# Designing a minibinder against an HNH domain-containing protein

The target was an HNH domain-containing protein.

Target sequence: MSRLQHKKGRKSNYVKRLVNNPDWEEAKRKVRIRDGHKCQMCGKDFNLEIHHKTYRVNGKSIVGHELEHLDCLVTLCGDCHLKVHKYHIKL

Starting minibinder sequence: GEEEARRAYRAFERAARENRDPPNLIDMVSDYGDELAERGQDDLVERAARIGARELKRLVSDENGISTYRTEVQARGADARVVRAFRRELDQ

Computed backbone of the complex, before any changes:
Amino acid sequence: MSRLQHKKGRKSNYVKRLVNNPDWEEAKRKVRIRDGHKCQMCGKDFNLEIHHKTYRVNGKSIVGHELEHLDCLVTLCGDCHLKVHKYHIKL
Amino acid sequence: GEEEARRAYRAFERAARENRDPPNLIDMVSDYGDELAERGQDDLVERAARIGARELKRLVSDENGISTYRTEVQARGADARVVRAFRRELDQ
């Protein structure tokens, strides 16, 4: 799973919210199921992570509301996830 | 609805058959099984567990390998009903 960067020096609080946030865990589970537990770029079926294609919809952050925005999430393997960030690939 | 449940079940079965990675199969069983257990669909939990066990046995040929994944499903935090069903099917 890709580790989210803390925006305001609150890494432990942000991480605790993610760990204890059942909505985020449910969103990830639903996305993995939707995507057939495969990387949507290369088809790899291991080392899978959930990537945010965007963090905003209509000018508003979807962080903490991902269950309502599953179309903004996608399953990628670690290698493809890195490539998306490195080369700014639009998914 | 019941048609969506059938579609999800068929998608799970196809994905499990196509999967080549045993750790990923455990994630698949845990994810889908937990969804079913949350909805009280115990019959489908049993079916998903049977599919998962069948495909794991196809991928893993020895008793030590099976024992590893028998332990792993619980370690990953799957619902107790899913763990019980999956282990029972592995022990067949």

All structures and outcomes below were computed from a structural model, so they are plausible but have not been measured.

## The loop and the second helix

The first mutant changed Arg20 to Tyr, in the loop after the binder's first helix, and predicted binding was essentially unchanged. The binder shifted on the target, but tyrosine made the same backbone hydrogen bond to target Asp45 as arginine had. A bond made by the main chain can survive the replacement of a side chain. The starting design remained the current lead.

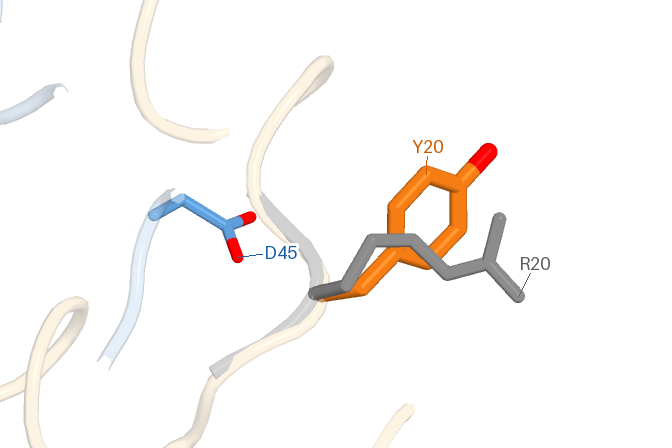
Arg20 to Tyr beside target Asp45, with the old binder overlaid on the new pose, the old side chain in gray, the new one in orange and the target residue in blue. Here and below, any dashes link polar atoms that lie close in one sampled model; a bond that most other predictions lack is treated as absent in the text.

Mutating Ser30 to Leu in the binder's second helix was predicted to boost binding. Neither residue made a lasting contact with the target, but the binder settled differently. Its Asn19 gained a hydrogen bond to target Asp45, its Asp34 a salt bridge with target Arg29, and its Arg76 a backbone hydrogen bond to target Arg17. Meanwhile, binder Glu18 and Asp21 lost their respective contacts with target Lys38 and Asp45. Leucine favors helices more than serine does, so it may have acted indirectly by steadying the fold. This mutant became the current lead.

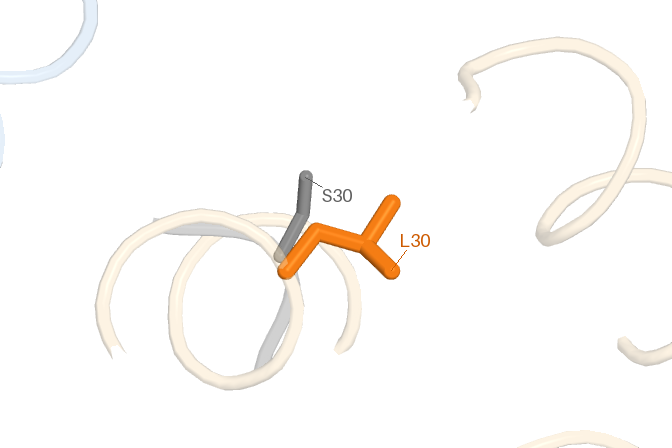
Ser30 to Leu, with the old binder overlaid on the new pose and no target residue near enough to draw.

Further along that helix, Glu35 to Ala brought a large predicted loss. In the current lead, the glutamate formed a salt bridge with target Lys30 and rested against Ile33, although it also lay near the target's negatively charged Glu26. With alanine, the binder could not be placed reliably. The lost attraction and packing apparently outweighed any relief from repulsion.

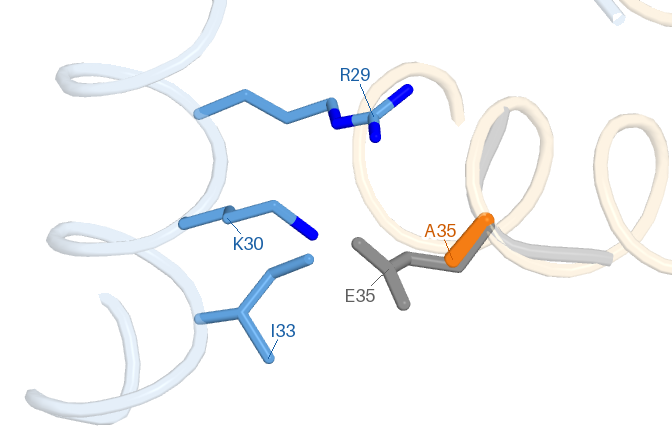
Glu35 to Ala, overlaid on the earlier pose, with target Arg29, Lys30 and Ile33.

One helical turn back, Asp31 to Ala made predicted binding much weaker. The aspartate had fitted against target Arg29, Ile33 and His37, forming a salt bridge with Arg32 and a hydrogen bond to His37. A methyl group can supply neither polar interaction, which probably explains why no convincing complex emerged. Asp31 was kept.

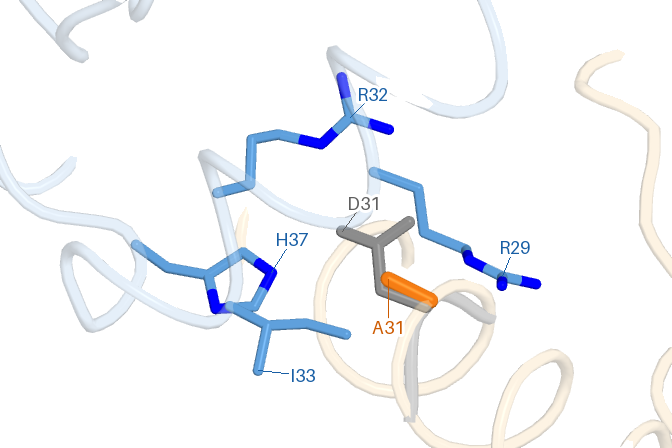
Asp31 to Ala, overlaid on the earlier pose, among target Arg29, Arg32, Ile33 and His37.

When Arg20 was changed to Met in the binder's loop, the modelled interface deteriorated sharply. Arginine had contributed a backbone hydrogen bond to target Asp45, whereas the mutant had no dependable docking position. Methionine has the same backbone, so this contact does not explain the loss, particularly as tyrosine had been tolerated in the starting design.

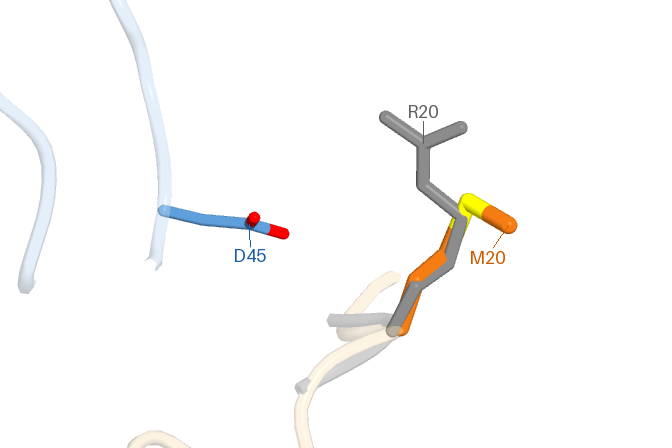
Arg20 to Met, overlaid on the earlier pose, next to target Asp45.

Asn24 to His, near the beginning of the binder's second helix, was predicted to diminish binding greatly. Asparagine had hydrogen-bonded to the target backbone at His37 and Asp45 while lying against Asp45. With histidine, the arrangement of the two proteins became uncertain. Backbone partners leave little freedom in bond geometry, and the larger ring may have been unable to match the small amide.

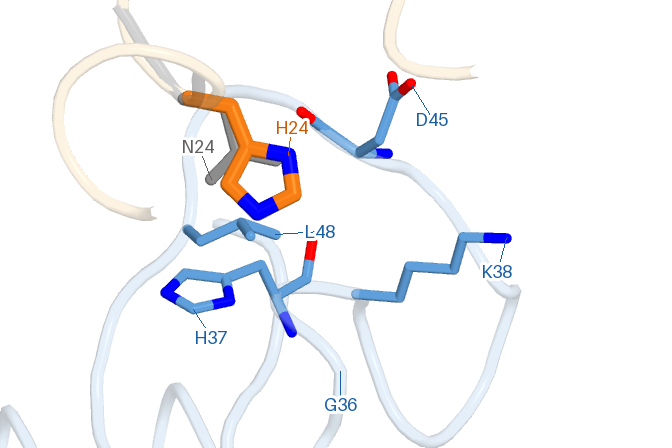
Asn24 to His, overlaid on the earlier pose, with target Gly36, His37, Lys38, Asp45 and Leu48.

Back in the binder's loop, Arg20 to Glu made the modelled interaction far weaker. The current lead had a backbone hydrogen bond from this position to target Asp45, but the mutant gave no trustworthy contacts. Repulsion between glutamate and Asp45 may have contributed. Charge alone cannot account for the series, however, because neutral methionine also fared badly and neutral tyrosine did not. Arg20 stayed.

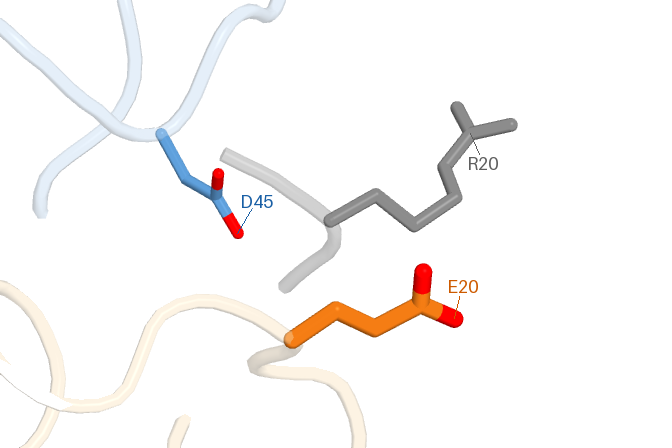
Arg20 to Glu beside target Asp45.

## Around target Ile33, His37 and Lys38

The mutation Tyr32 to Met, in the binder's second helix, gave a predicted gain. Tyrosine had made no persistent contact, whereas methionine lay against target Ile33 in a shifted complex. Its flexible, nonpolar side chain plausibly suited the branched hydrocarbon of isoleucine better than a rigid ring did.

Other contacts moved as well. Binder Glu18 recovered its salt bridge with target Lys38, and binder Asp21 again met target Asp45, which lost its hydrogen bond from binder Asn19. Binder Glu35 was no longer close to target Glu26, although another pair of like charges, binder Arg39 and target Lys30, came together. The mutant, carrying Leu30 and Met32, became the current lead.

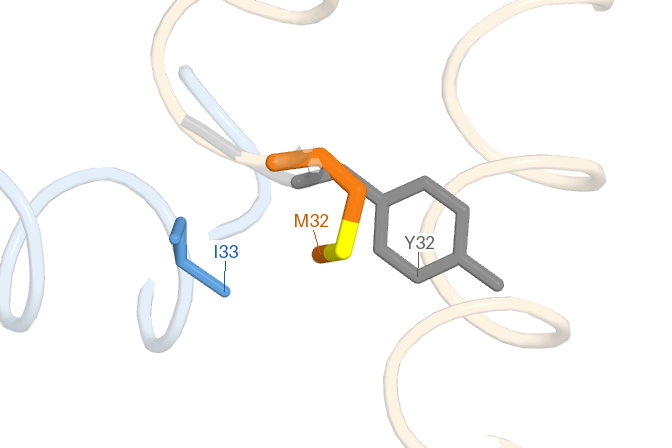
Tyr32 to Met beside target Ile33.

On this background, changing binder Glu35 to Ser left predicted binding far weaker. Glutamate now formed salt bridges with target Arg29 and Lys30 and leaned on Arg29 and Ile33. The serine mutant had no well-defined place on the target. Since alanine had behaved similarly, the position seemed to need reach and negative charge, which a short polar side chain could not provide.

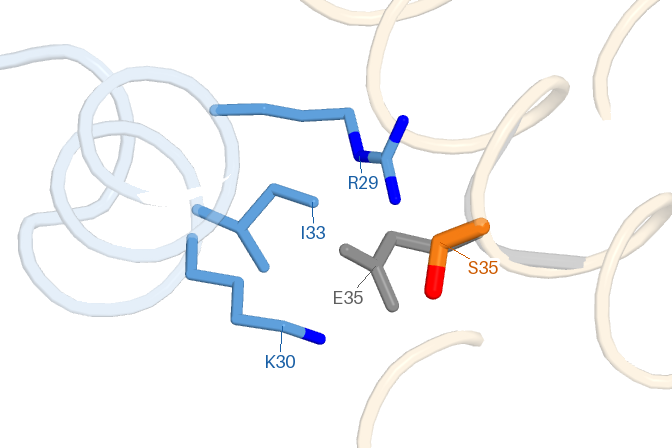
Glu35 to Ser, overlaid on the earlier pose, with target Arg29, Lys30 and Ile33.

Changing binder Met32 to Glu caused a large predicted loss. Methionine had covered part of target Ile33, and with glutamate no reliable complex was obtained. Although acidic residues suited binder positions 31 and 35, a carboxylate here probably paid the cost of shedding water beside a hydrophobic group without gaining a charged partner.

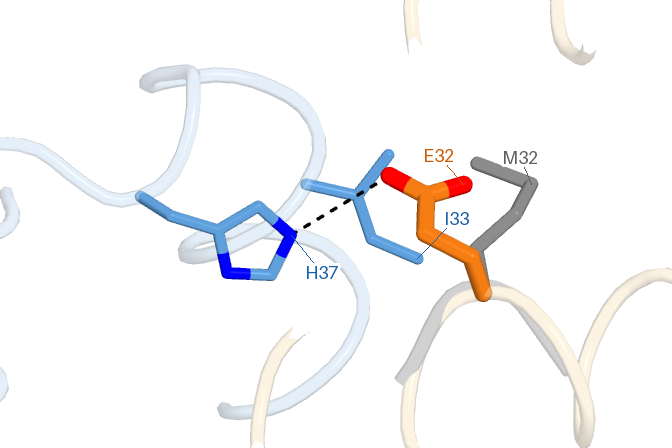
Met32 to Glu with target Ile33 and His37.

With binder Asn24 changed to Asp, the modelled interface deteriorated severely. The amide had bonded to the backbone of target His37 and Asp45, while the mutant could not be docked with any certainty. Aspartate has nearly the same shape as asparagine, so size was an unlikely cause. More probably, the mutation removed a needed hydrogen bond donor and put a negative charge beside Asp45.

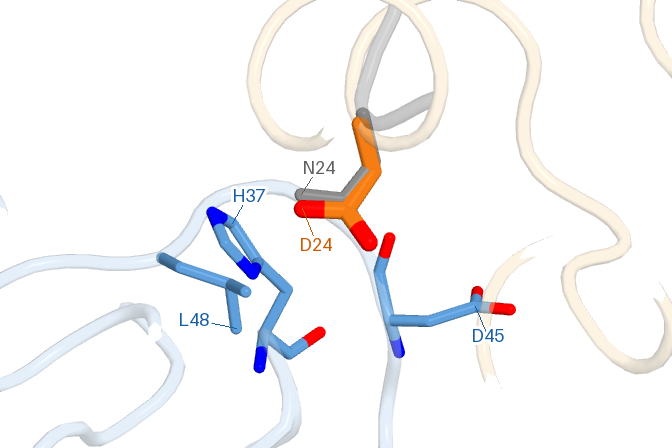
Asn24 to Asp, overlaid on the earlier pose, near target His37, Asp45 and Leu48.

Glu18 to Ser, in the binder's first helix, left predicted binding about where it was. The salt bridge with target Lys38 gave way to glancing contacts with Lys38 and Asp45. That ion pair apparently contributed little, as is common when water competes for both charges. The current lead retained Glu18.

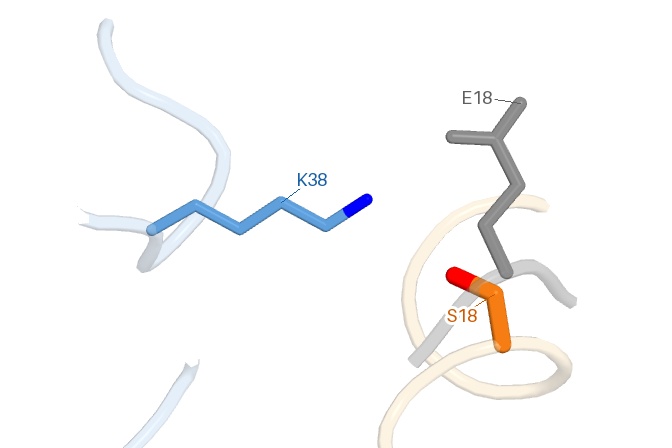
Glu18 to Ser beside target Lys38.

## The fourth helix and the target's amino-terminal region

In the binder's fourth helix, Ala75 to Met made the modelled interaction stronger. Alanine had only grazed target Arg10, and methionine held no consistent contact, so the contacts do not explain the gain. The longer nonpolar side chain may have improved packing within the binder. Met75 was carried forward with Leu30 and Met32 in the current lead.

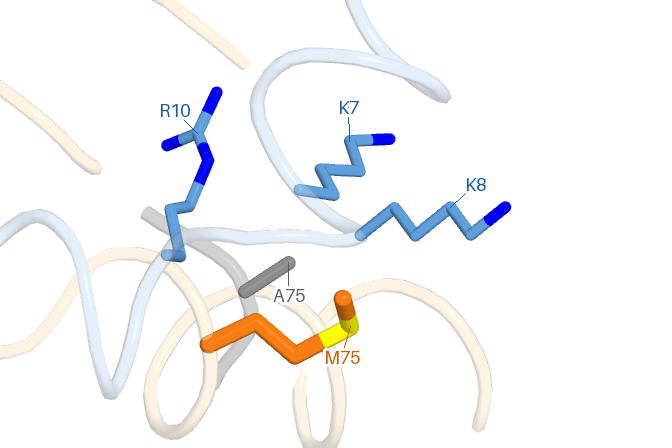
Ala75 to Met with target Lys7, Lys8 and Arg10.

At the adjacent binder position, Arg76 to Glu was predicted to diminish binding substantially. Arginine made only faint contact with target Tyr14 and Arg17 in the current lead, yet reversing its charge left the binder's placement in doubt. Such light contacts offer no clear reason for so large an effect.

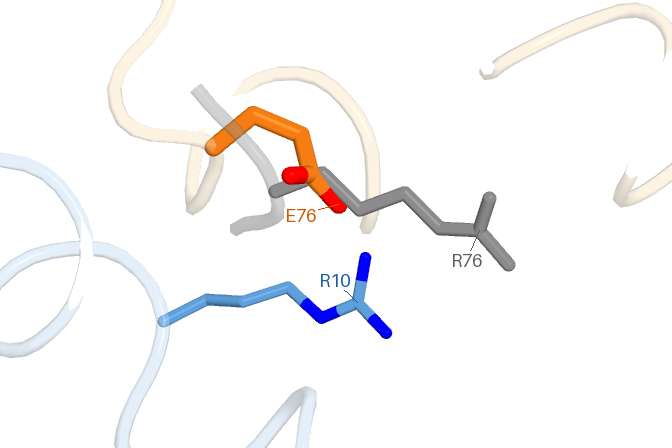
Arg76 to Glu, overlaid on the earlier pose, near target Arg10.

Predicted binding was weaker when Asp79 was changed to Met, in the loop after the binder's fourth helix. Aspartate had brushed target Tyr14, whereas methionine found no stable partner and the binder shifted. Aspartate often supports turns, so an altered loop is one possible cause, though the contacts do not establish it. The mutation was dropped.

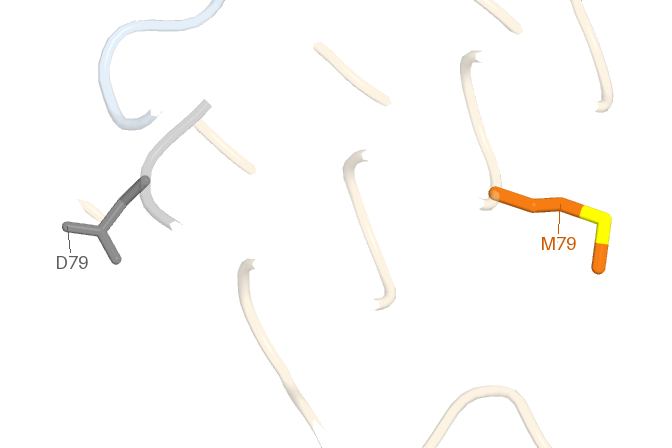
Asp79 to Met, with the old binder overlaid on the new pose and no target residue within drawing range.

## The center and edges of the interface

Asn19 to Tyr, in the loop after the binder's first helix, produced a large predicted loss. Asparagine only skimmed target Asp45 in the current lead, but the tyrosine mutant lacked a credible binding arrangement. The bulky ring may have crowded the neighboring target surface or disturbed the binder's own loop.

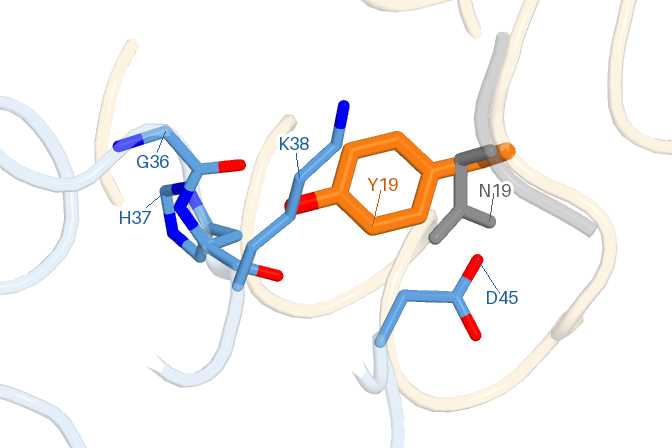
Asn19 to Tyr, overlaid on the earlier pose, with target Gly36, His37, Lys38 and Asp45.

The modelled interaction became much weaker on changing binder Asn24 to Leu. Leucine is of roughly similar size, but its side chain cannot make asparagine's hydrogen bonds to the backbone of target His37 and Asp45, and the complex was left poorly defined. Together with the histidine and aspartate mutants, this suggested that the site required both the dimensions and the bonding pattern of a small neutral amide.

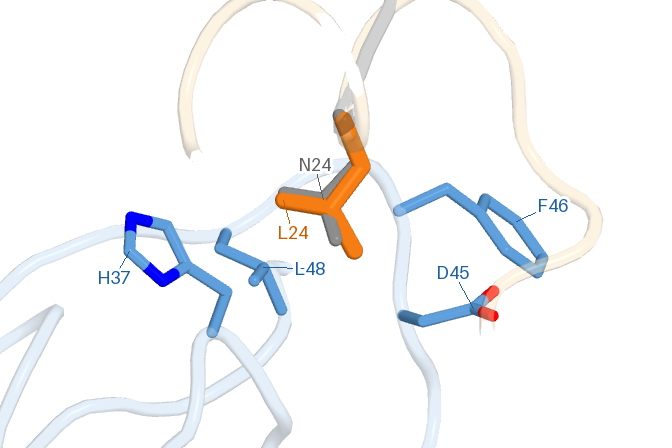
Asn24 to Leu, overlaid on the earlier pose, among target His37, Asp45, Phe46 and Leu48.

The binder mutation Glu35 to Ala was then repeated with Met32 and Met75 present, and the modelled interface again deteriorated greatly. It removed the side chain that bridged to target Arg29 and Lys30 and pressed against Arg29 and Ile33, leaving no secure placement. The gains elsewhere evidently could not compensate, and Glu35 was retained.

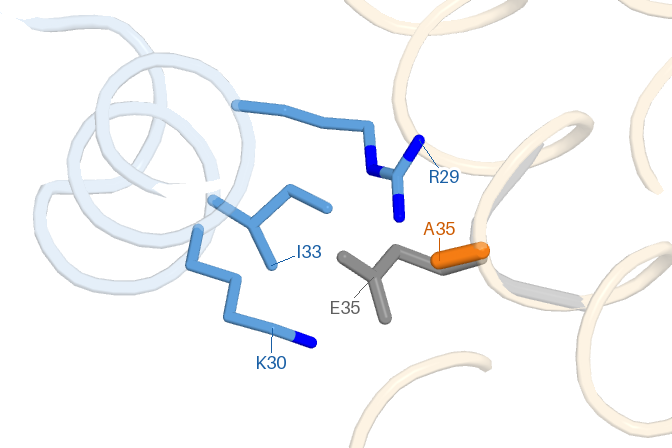
Glu35 to Ala, overlaid on the earlier pose, facing target Arg29, Lys30 and Ile33.

Met75 to Gln, in the binder's fourth helix, made predicted binding far weaker. Methionine had no regular target partner, while glutamine lightly touched target Ser12 and Asn13, a difference that does not explain the loss. Because methionine outperformed both small alanine and similarly sized but polar glutamine, nonpolar bulk may have been what mattered. The current lead kept Met75.

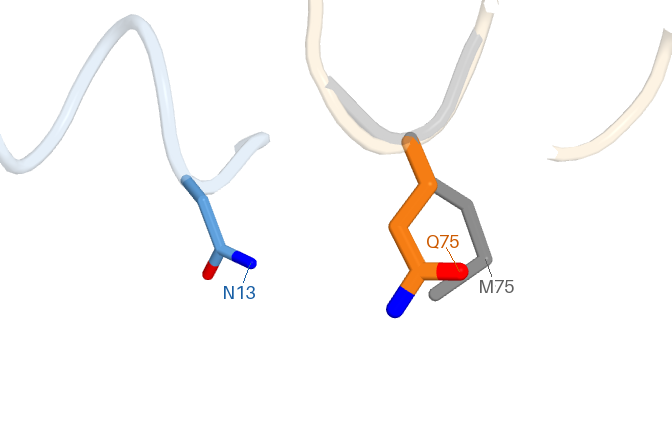
Met75 to Gln near target Asn13, with the old binder overlaid on the new pose.

## The interface as a whole

The best design combined Ser30 to Leu, Tyr32 to Met and Ala75 to Met. Its predicted binding was far stronger than that of the starting design, and its interface was modelled with confidence.

Final sequence: GEEEARRAYRAFERAARENRDPPNLIDMVLDMGDELAERGQDDLVERAARIGARELKRLVSDENGISTYRTEVQMRGADARVVRAFRRELDQ

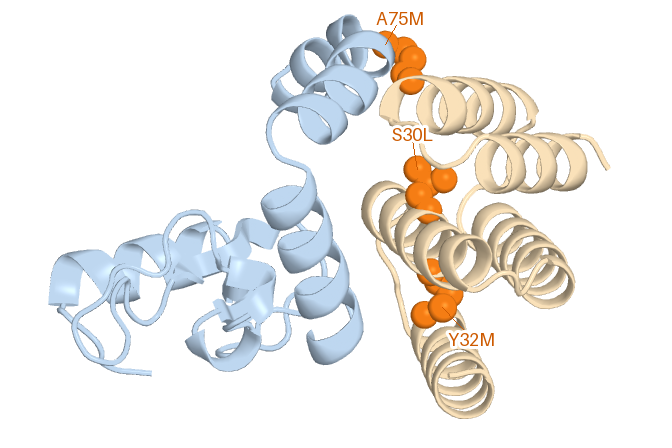
The whole final complex, with the target in pale blue, the binder in pale orange and the side chains that differ from the start as orange spheres.

The predictions favored a binder whose second helix presented acidic side chains to the target's basic helix. Binder Asp31 paired with target Arg32 and hydrogen-bonded to His37, while binder Glu35 reached target Arg29 and Lys30. Binder Asp34 and Glu38 also bridged to Arg29, although neither was varied. Beside these charges, a flexible nonpolar residue at binder position 32 suited target Ile33, and asparagine at binder position 24 suited the target backbone at His37 and Asp45. Leucine at binder position 30 and methionine at 75 were favored without steady target contacts, whereas the salt bridge from binder Glu18 appeared dispensable.

The predictions argued against shortening binder Asp31 or Glu35 to small neutral residues, replacing the amide of Asn24, or placing glutamate at positions 20, 32 or 76. They also disfavored tyrosine at 19, methionine at 20 or 79, and glutamine at 75. Above all, they favored carboxylates directed at the target's basic side chains, nonpolar packing against its Ile33, and a small neutral amide facing the backbone of its loops.